# Designing a minibinder against a *Haloprofundus* DUF7344 domain-containing protein

The target is a DUF7344 domain-containing protein from *Haloprofundus*.

Target sequence: MAQKSNTEAVTTSRLLSSQRRVHALLALREAEAAMTLPVLVYETALREVDSPSDVTEDHLERVEITLRHVHLPKLAEFEVIRHDPDDERVSLTDDVETLESIIEAVF

Starting binder sequence: DAAERFFAVAARRRSPETVREMREYAERDPQFLRLLLIHAAAGEQPVLIFAKFFERNRPAFRRQ

Computed backbone of the complex, before any changes:
């Protein structure tokens, strides 16, 4: 029985429920490289506004707090990213199965 | 050069040490350089906000 398929669909749906989490994933996919957390925060914030001029210090703080404490822990729990808190680097995992589902759902 | 315009604007409000560190980091991190150039093109206020953000987050930028 393909229980793995159903679990992945539920996981994908939960991971796509936050626009900020999706933007962070897209930033990591487009970079195809690990990022420091501050760079990922800025890349995510840029995707939430129409122009770089609209990014504020308060916006960056809110993005950082939610990425650090909510979104990245959830993505790491589902093995979509690697996040080493000691060196603050974030990257997509080598497990492409879940990533492909997320990418197809967004595009 | 858009990068040099960035550094000239950043130097108005940030220490020479901060500007030097941003320059060094931009040389080794392509994603950081990309952000730097986007902000240089967007105007002086975006540059100042980005430079301040870098300074607040220096420990993370210095890690490997």
């Amino acid at each position: 029985m393909a229980q793995k398929s159903n679990t992945e669909a539920v996981t994908t749906s939960r991971l796509l429920s936050s626009q900020r989490r999706v933007h962070a994933l897209l930033a990591l996919r487009e970079a195809e490289a690990a990022m420091t957390l501050p760079v990922l925060v800025y890349e995510t914030a840029l995707r939430e506004v129409d122009s770089p001029s609209d990014v504020t210090e308060d916006h960056l703080e809110r993005v950082e707090i939610t990425l650090r404490h909510v979104h990245l822990p959830k993505l790491a729990e589902f093995e979509v990213i690697r996040h080493d808190p000691d060196d603050e680097r974030v990257s997509l995992t080598d497990d492409v199965e879940t990533l492909e589902s997320i990418i197809e759902a967004v595009f | 050069d858009a990068a040099e315009r960035f550094f000239a604007v950043a130097a108005r409000r940030r220490s020479p040490e901060t500007v030097r560190e941003m320059r060094e980091y931009a040389e080794r991190d392509p994603q950081f350089l990309r952000l730097l150039l986007i902000h240089a093109a967007a105007g002086e206020q975006p540059v100042l906000i980005f430079a301040k953000f870098f300074e607040r987050n220096r420990p993370a930028f210095r890690r490997q």

All structures and binding effects described here are predicted by computation; none has been measured in a laboratory.

## 1. Q45E/F53H

Binder Gln45 has no steady target contact, while Phe53, also in helix 4, rests against target Pro38, Val41, Tyr42 and Leu60. In the predictions, the Q45E/F53H candidate looks like an improvement, and both swaps are carried forward. Glu45 remains out of contact. His53 keeps all four neighbours and adds a hydrogen bond to the backbone of target Pro38. A ring that both packs and donates a hydrogen bond plausibly suits this site, although neither swap is tested alone.

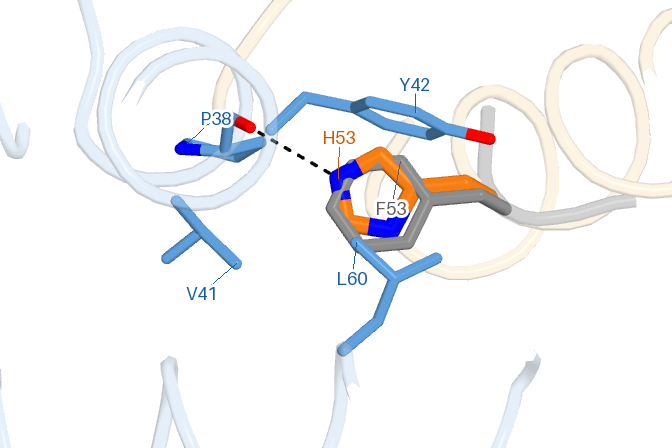
F53H beside target Pro38, Val41, Tyr42 and Leu60, with the old side chain in gray, the new one in orange and target residues in blue. Here and below, any dashes link polar atoms that lie close in one sampled model; the text goes by what most predictions agree on, which may be fewer bonds.

## 2. K52I/Q64N

Binder Lys52 lies against target Glu57 and forms a salt bridge with it, and the terminal Gln64 grazes target Arg89. What follows from K52I/Q64N is a severe predicted impairment of binding. The candidate cannot be placed reliably on the target. Losing the charge pair is a likely cause, but the two swaps cannot be separated.

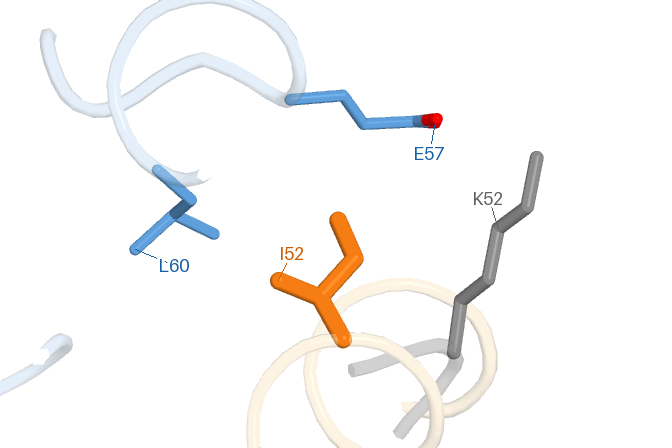
K52I, laid onto the earlier design's pose, with target Glu57 and Leu60.

## 3. F32V

Binder Phe32, in helix 3, only brushes target Val39. For F32V, the model expects binding to fall. Valine keeps that faint contact, and binder Gln31 gains a hydrogen bond to the backbone of target Ala34, so the contacts do not explain the decline. Valine's weaker preference for helices may contribute.

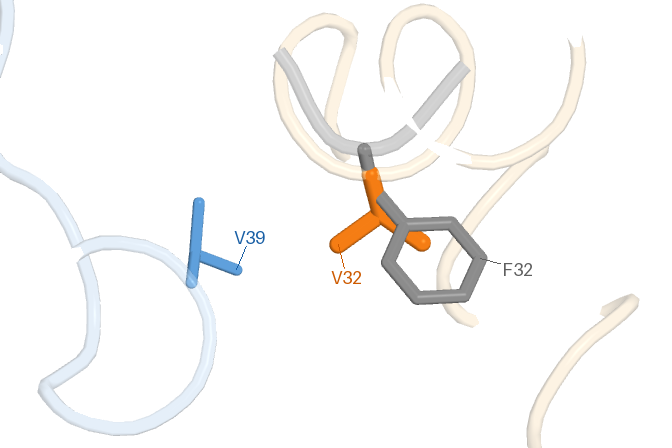
F32V beside target Val39.

## 4. H39A/E45S

Binder His39 packs against and hydrogen-bonds to target Tyr42, whereas Glu45 has no lasting partner. Carrying H39A/E45S, the binder is predicted to attach far less firmly. No dependable binding arrangement emerges. Alanine is probably too short to support the tyrosine, though a contribution from E45S cannot be excluded.

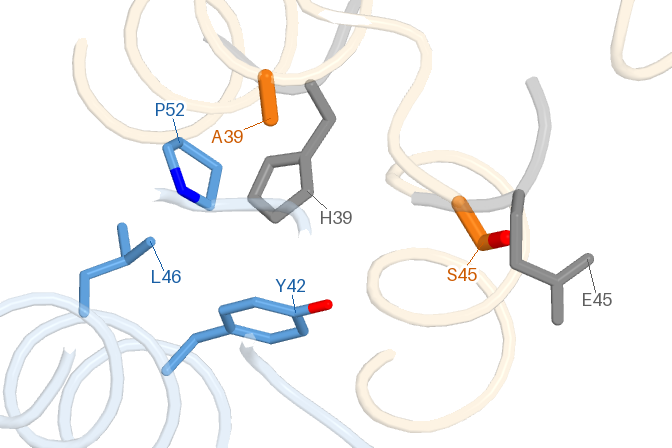
H39A/E45S, laid onto the earlier design's pose, with target Tyr42, Leu46 and Pro52.

## 5. R34H

Binder Arg34, in helix 3, forms a salt bridge with target Glu43 while lying near the like charge of target Arg47. When evaluated computationally, R34H hurts binding. The shorter, mostly neutral histidine scarcely reaches Glu43. The salt bridge therefore seems to be worth more than any relief from repulsion.

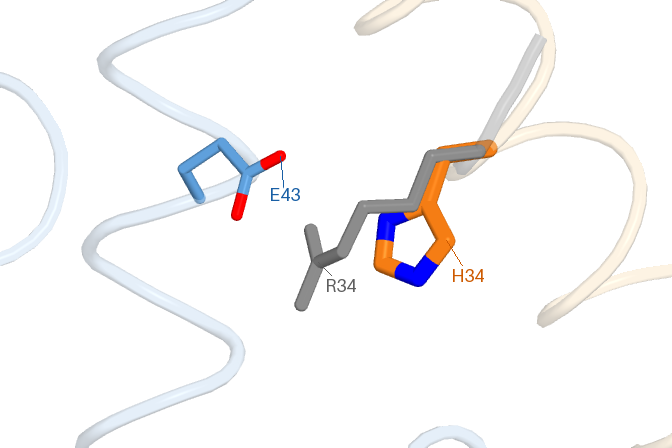
R34H beside target Glu43.

## 6. A42E

Binder Ala42, in helix 3, sits against target Pro52. The A42E candidate looks like a large step backward in predicted binding. Glutamate keeps the proline contact and adds a hydrogen bond to target Ser51, so the contacts alone do not account for the result. A long, charged side chain may be costly to accommodate where a methyl group sufficed.

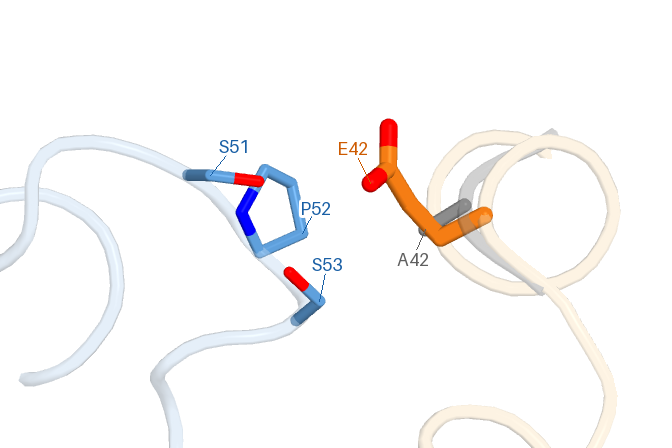
A42E with target Ser51, Pro52 and Ser53.

## 7. Q31W

Binder Gln31, in helix 3, leans on target Ala31. Changing it by Q31W greatly impairs predicted binding. The position of the binder on the target becomes uncertain. A bulky, rigid indole may not fit where a slender, flexible glutamine does.

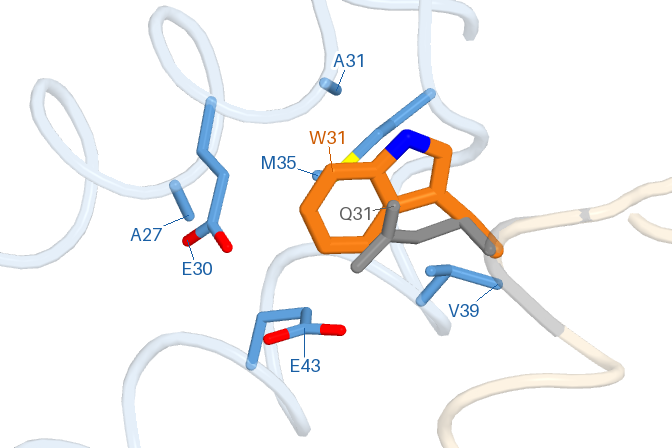
Q31W with target Ala27, Glu30, Ala31, Met35, Val39 and Glu43.

## 8. L35F/R63N

Binder Leu35, in helix 3, packs against target Val39 and Glu43, and Arg63, in the terminal loop, forms a salt bridge with target Glu88. For L35F/R63N, the model expects binding to fall sharply. It finds no convincing complex. Crowding by the new ring or removal of the charge could be responsible, and this candidate cannot distinguish them.

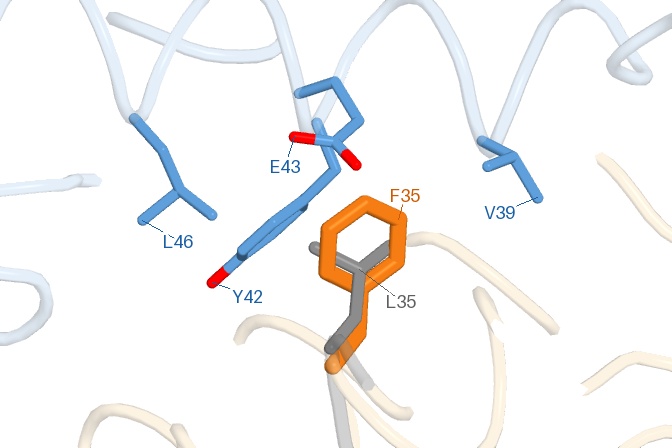
L35F with target Val39, Tyr42, Glu43 and Leu46.

## 9. L35N/H53D

Binder Leu35 lies against target Val39 and Glu43, while His53 hydrogen-bonds to the backbone of target Pro38 and contacts Pro38, Val41, Tyr42 and Leu60. With L35N/H53D, the binder is expected to hold the target much less firmly. Its placement is no longer trustworthy. Both swaps put short polar groups against largely nonpolar surfaces, and charged aspartate cannot donate histidine's hydrogen bond, so either could be at fault.

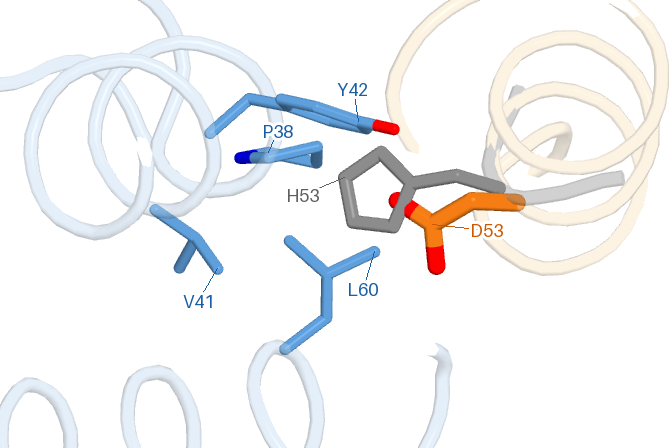
H53D, laid onto the earlier design's pose, with target Pro38, Val41, Tyr42 and Leu60.

## 10. L35A

Here a single swap shortens binder Leu35, the neighbour of target Val39 and Glu43. In the computed evaluation, L35A hurts binding badly. The binder has no well-defined place on the target, suggesting that a methyl group leaves unfilled the nonpolar space that leucine occupies.

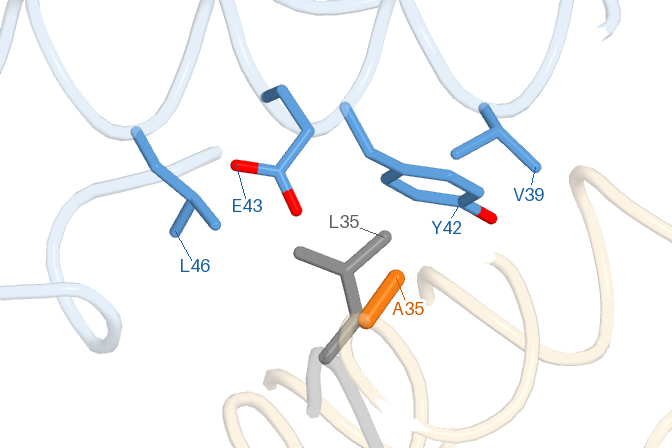
L35A with target Val39, Tyr42, Glu43 and Leu46.

## 11. L35F

Binder Leu35, against target Val39 and Glu43, now becomes phenylalanine with Arg63 left in place. This candidate looks like a major step backward in the predictions. Again no reliable complex forms, so L35F alone is enough to produce a loss like that of candidate 8. Since smaller and larger replacements both fare poorly, the site appears to select for leucine's shape as well as its hydrophobicity.

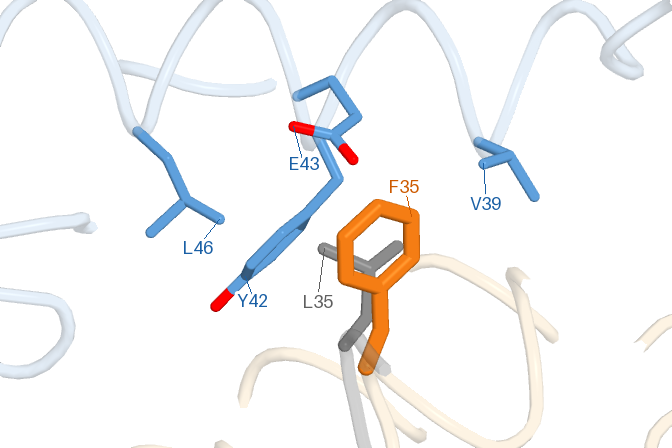
L35F alone, with target Val39, Tyr42, Glu43 and Leu46.

## 12. H39Q

Binder His39 meets target Tyr42 through packing and a hydrogen bond. The predicted consequence of H39Q is enhanced binding, and the swap joins Q45E/F53H in the best design so far. Gln39 still lies against the tyrosine but shows no hydrogen bond, so added contacts do not explain the gain. A flexible side chain of similar reach may settle against the ring more easily.

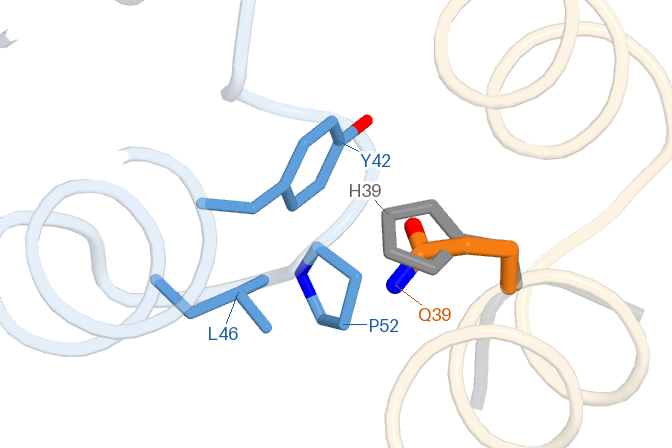
H39Q with target Tyr42, Leu46 and Pro52.

## 13. F50L

Binder Phe50, in helix 4, also rests on target Tyr42. For F50L, the model expects binding to rise, and this swap too is retained. Leu50 preserves the contact, while binder Gln39 now hydrogen-bonds to Tyr42 and binder Ile49 packs against it. The smaller side chain probably lets its neighbours close in around the tyrosine.

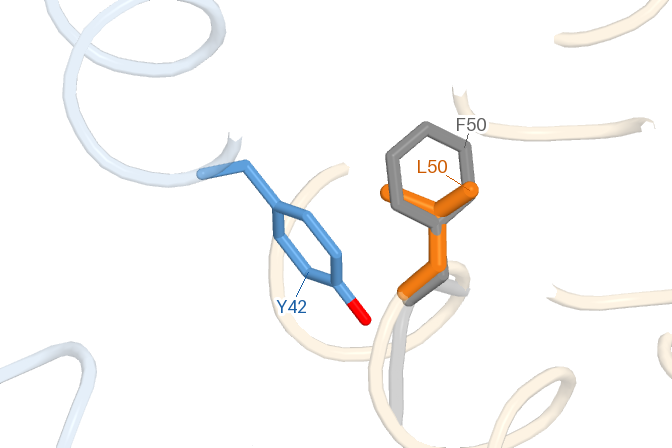
F50L beside target Tyr42.

## 14. Q31H

Binder Gln31 contacts target Ala31. Carrying Q31H, the binder is predicted to attach less firmly than the best design so far. Histidine touches the same alanine, leaving no obvious explanation in the contacts. Together with Q31W, the result suggests that rings suit this position less well than glutamine.

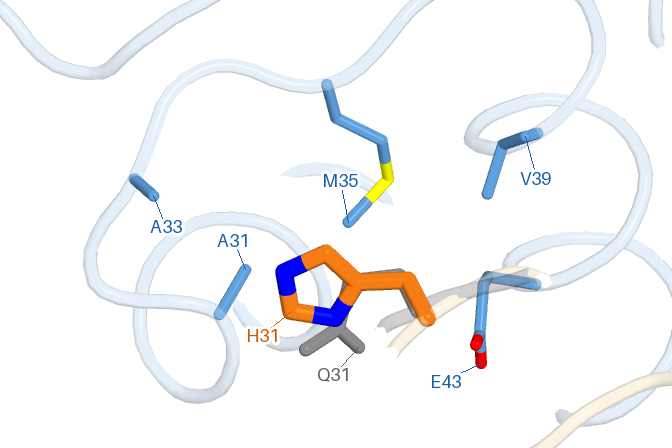
Q31H with target Ala31, Ala33, Met35, Val39 and Glu43.

## 15. H53I

Binder His53 now packs against target Pro38, Tyr42 and Leu60 and retains its hydrogen bond to the Pro38 backbone. Evaluated in the model, H53I hurts binding greatly. Isoleucine keeps Tyr42 and Leu60 but loses both interactions with Pro38, and a new hydrogen bond from binder Arg63 to the backbone of target Asp86 does not compensate. Hydrophobicity alone seems insufficient here.

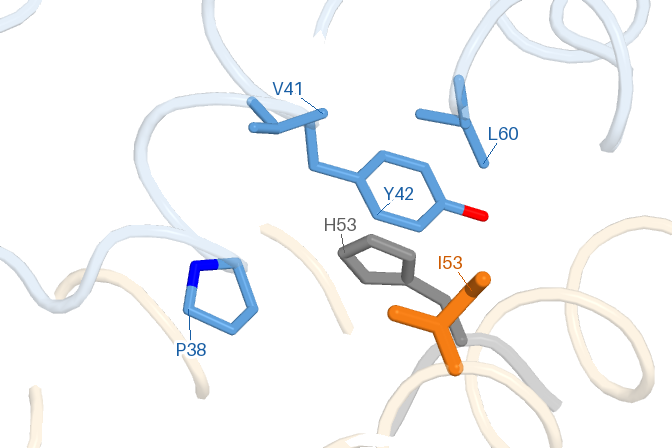
H53I with target Pro38, Val41, Tyr42 and Leu60.

## 16. H53R

The same binder histidine, which bridges target Pro38, Tyr42 and Leu60, is next replaced by arginine. By prediction, the H53R candidate looks like a large step backward. Arg53 keeps only Leu60 and forms a salt bridge with target Glu64. The backbone of binder Leu50 gains a hydrogen bond to target Tyr42, and binder Arg63 gains one to the target Asp86 backbone, but Tyr42 loses its hydrogen bond with binder Gln39 and its packing with binder Ile49. The long side chain apparently trades a close fit for a charge pair of less value.

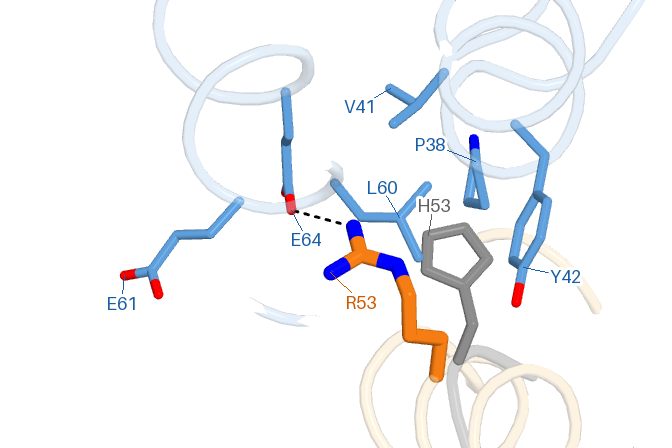
H53R with target Pro38, Val41, Tyr42, Leu60, Glu61 and Glu64.

## 17. P46A

Binder Pro46, early in helix 4, sits against target Ser53. P46A has essentially no net effect on predicted binding and is not kept. Alanine makes only glancing contact with target Tyr42, Pro52 and Ser53, which suggests that the proline's packing contributes little.

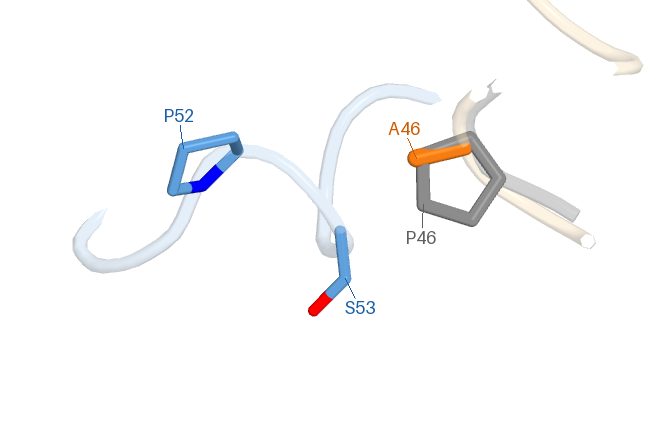
P46A with target Pro52 and Ser53.

## 18. R12E

Binder Arg12, in helix 1, has no persistent contact with the target. For R12E, the model expects binding to hold about steady, and the swap is not adopted. Glu12 is likewise out of contact, which probably explains why the charge reversal is tolerated. Elsewhere, binder Phe32 settles against target Val39, and binder Lys52 loses its packing with target Glu57.

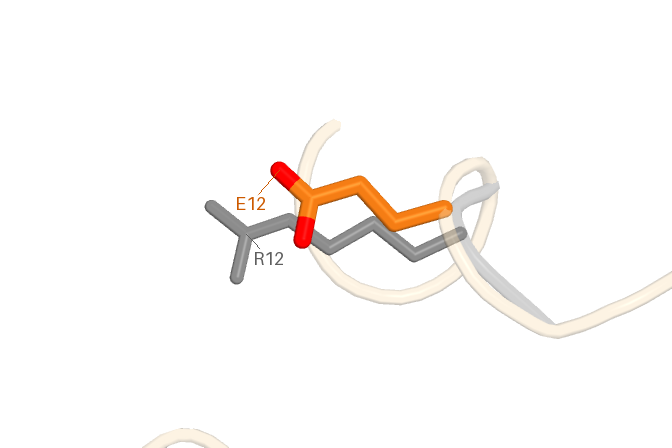
R12E, with no target residue close enough to be drawn.

## 19. Q31H/A60V

Binder Gln31 touches target Ala31, and binder Ala60, in helix 4, touches target Pro38. Carrying Q31H/A60V, the binder is expected to attach about as firmly as the best design so far, which stays unchanged. His31 keeps its alanine contact, Val60 reaches target Glu88 as well as Pro38, and binder Arg63 hydrogen-bonds to the backbone of target Asp86. Because Q31H alone is unfavorable, the larger valine may offset it, although A60V is not tested separately.

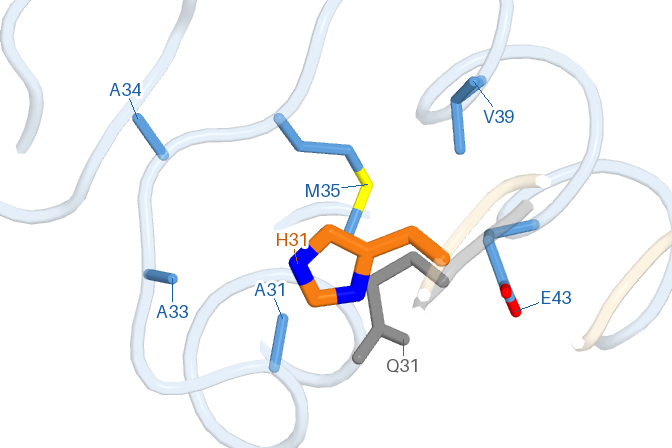
Q31H with target Ala31, Ala33, Ala34, Met35, Val39 and Glu43.

## The final design and the target's preferences

The best design overall is candidate 13, which carries H39Q/Q45E/F50L/F53H. It is predicted to bind far better than the starting design, and its interface is modelled with confidence.

Final binder sequence: DAAERFFAVAARRRSPETVREMREYAERDPQFLRLLLIQAAAGEEPVLILAKHFERNRPAFRRQ

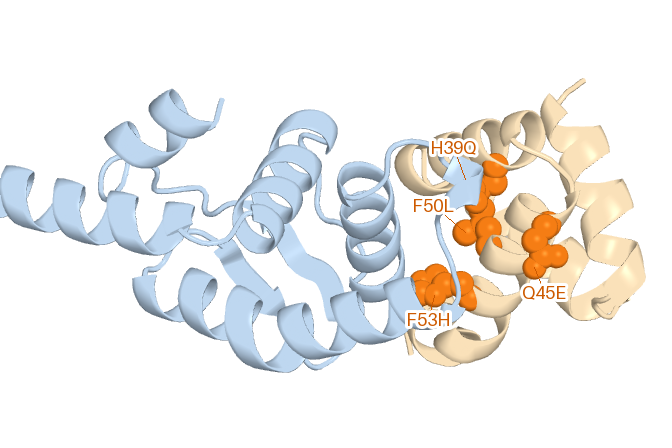
The final complex, with the target in pale blue, the binder in pale orange and side chains that differ from the start as orange spheres.

The predictions favor a close fit of binder helices 3 and 4 around target Tyr42 and Pro38. In the final design, binder Leu35, Gln39, Ile49, Leu50 and His53 all surround Tyr42, while binder His53, Asn57, Ala60 and Phe61 cover Pro38. The preferred side chains are leucine at binder positions 35 and 50, a flexible amide at 39, and, at 53, a histidine that can both pack and hydrogen-bond to the target backbone.

Around this centre, the predictions favor keeping binder Arg34 opposite target Glu43, a small residue at binder position 42 against target Pro52, and glutamine at binder position 31. Binder Lys52 opposite target Glu57 is probably worth preserving, though that evidence comes from a double swap. Binder positions 12 and 46 tolerate the changes tried.

The changes to avoid, on these predictions, are shrinking or enlarging binder Leu35, placing isoleucine or arginine at 53, glutamate at 42 or valine at 32, and introducing a ring at 31 on its own. An extra hydrogen bond or salt bridge does not appear to repay a poorer fit against the target's tyrosine and prolines.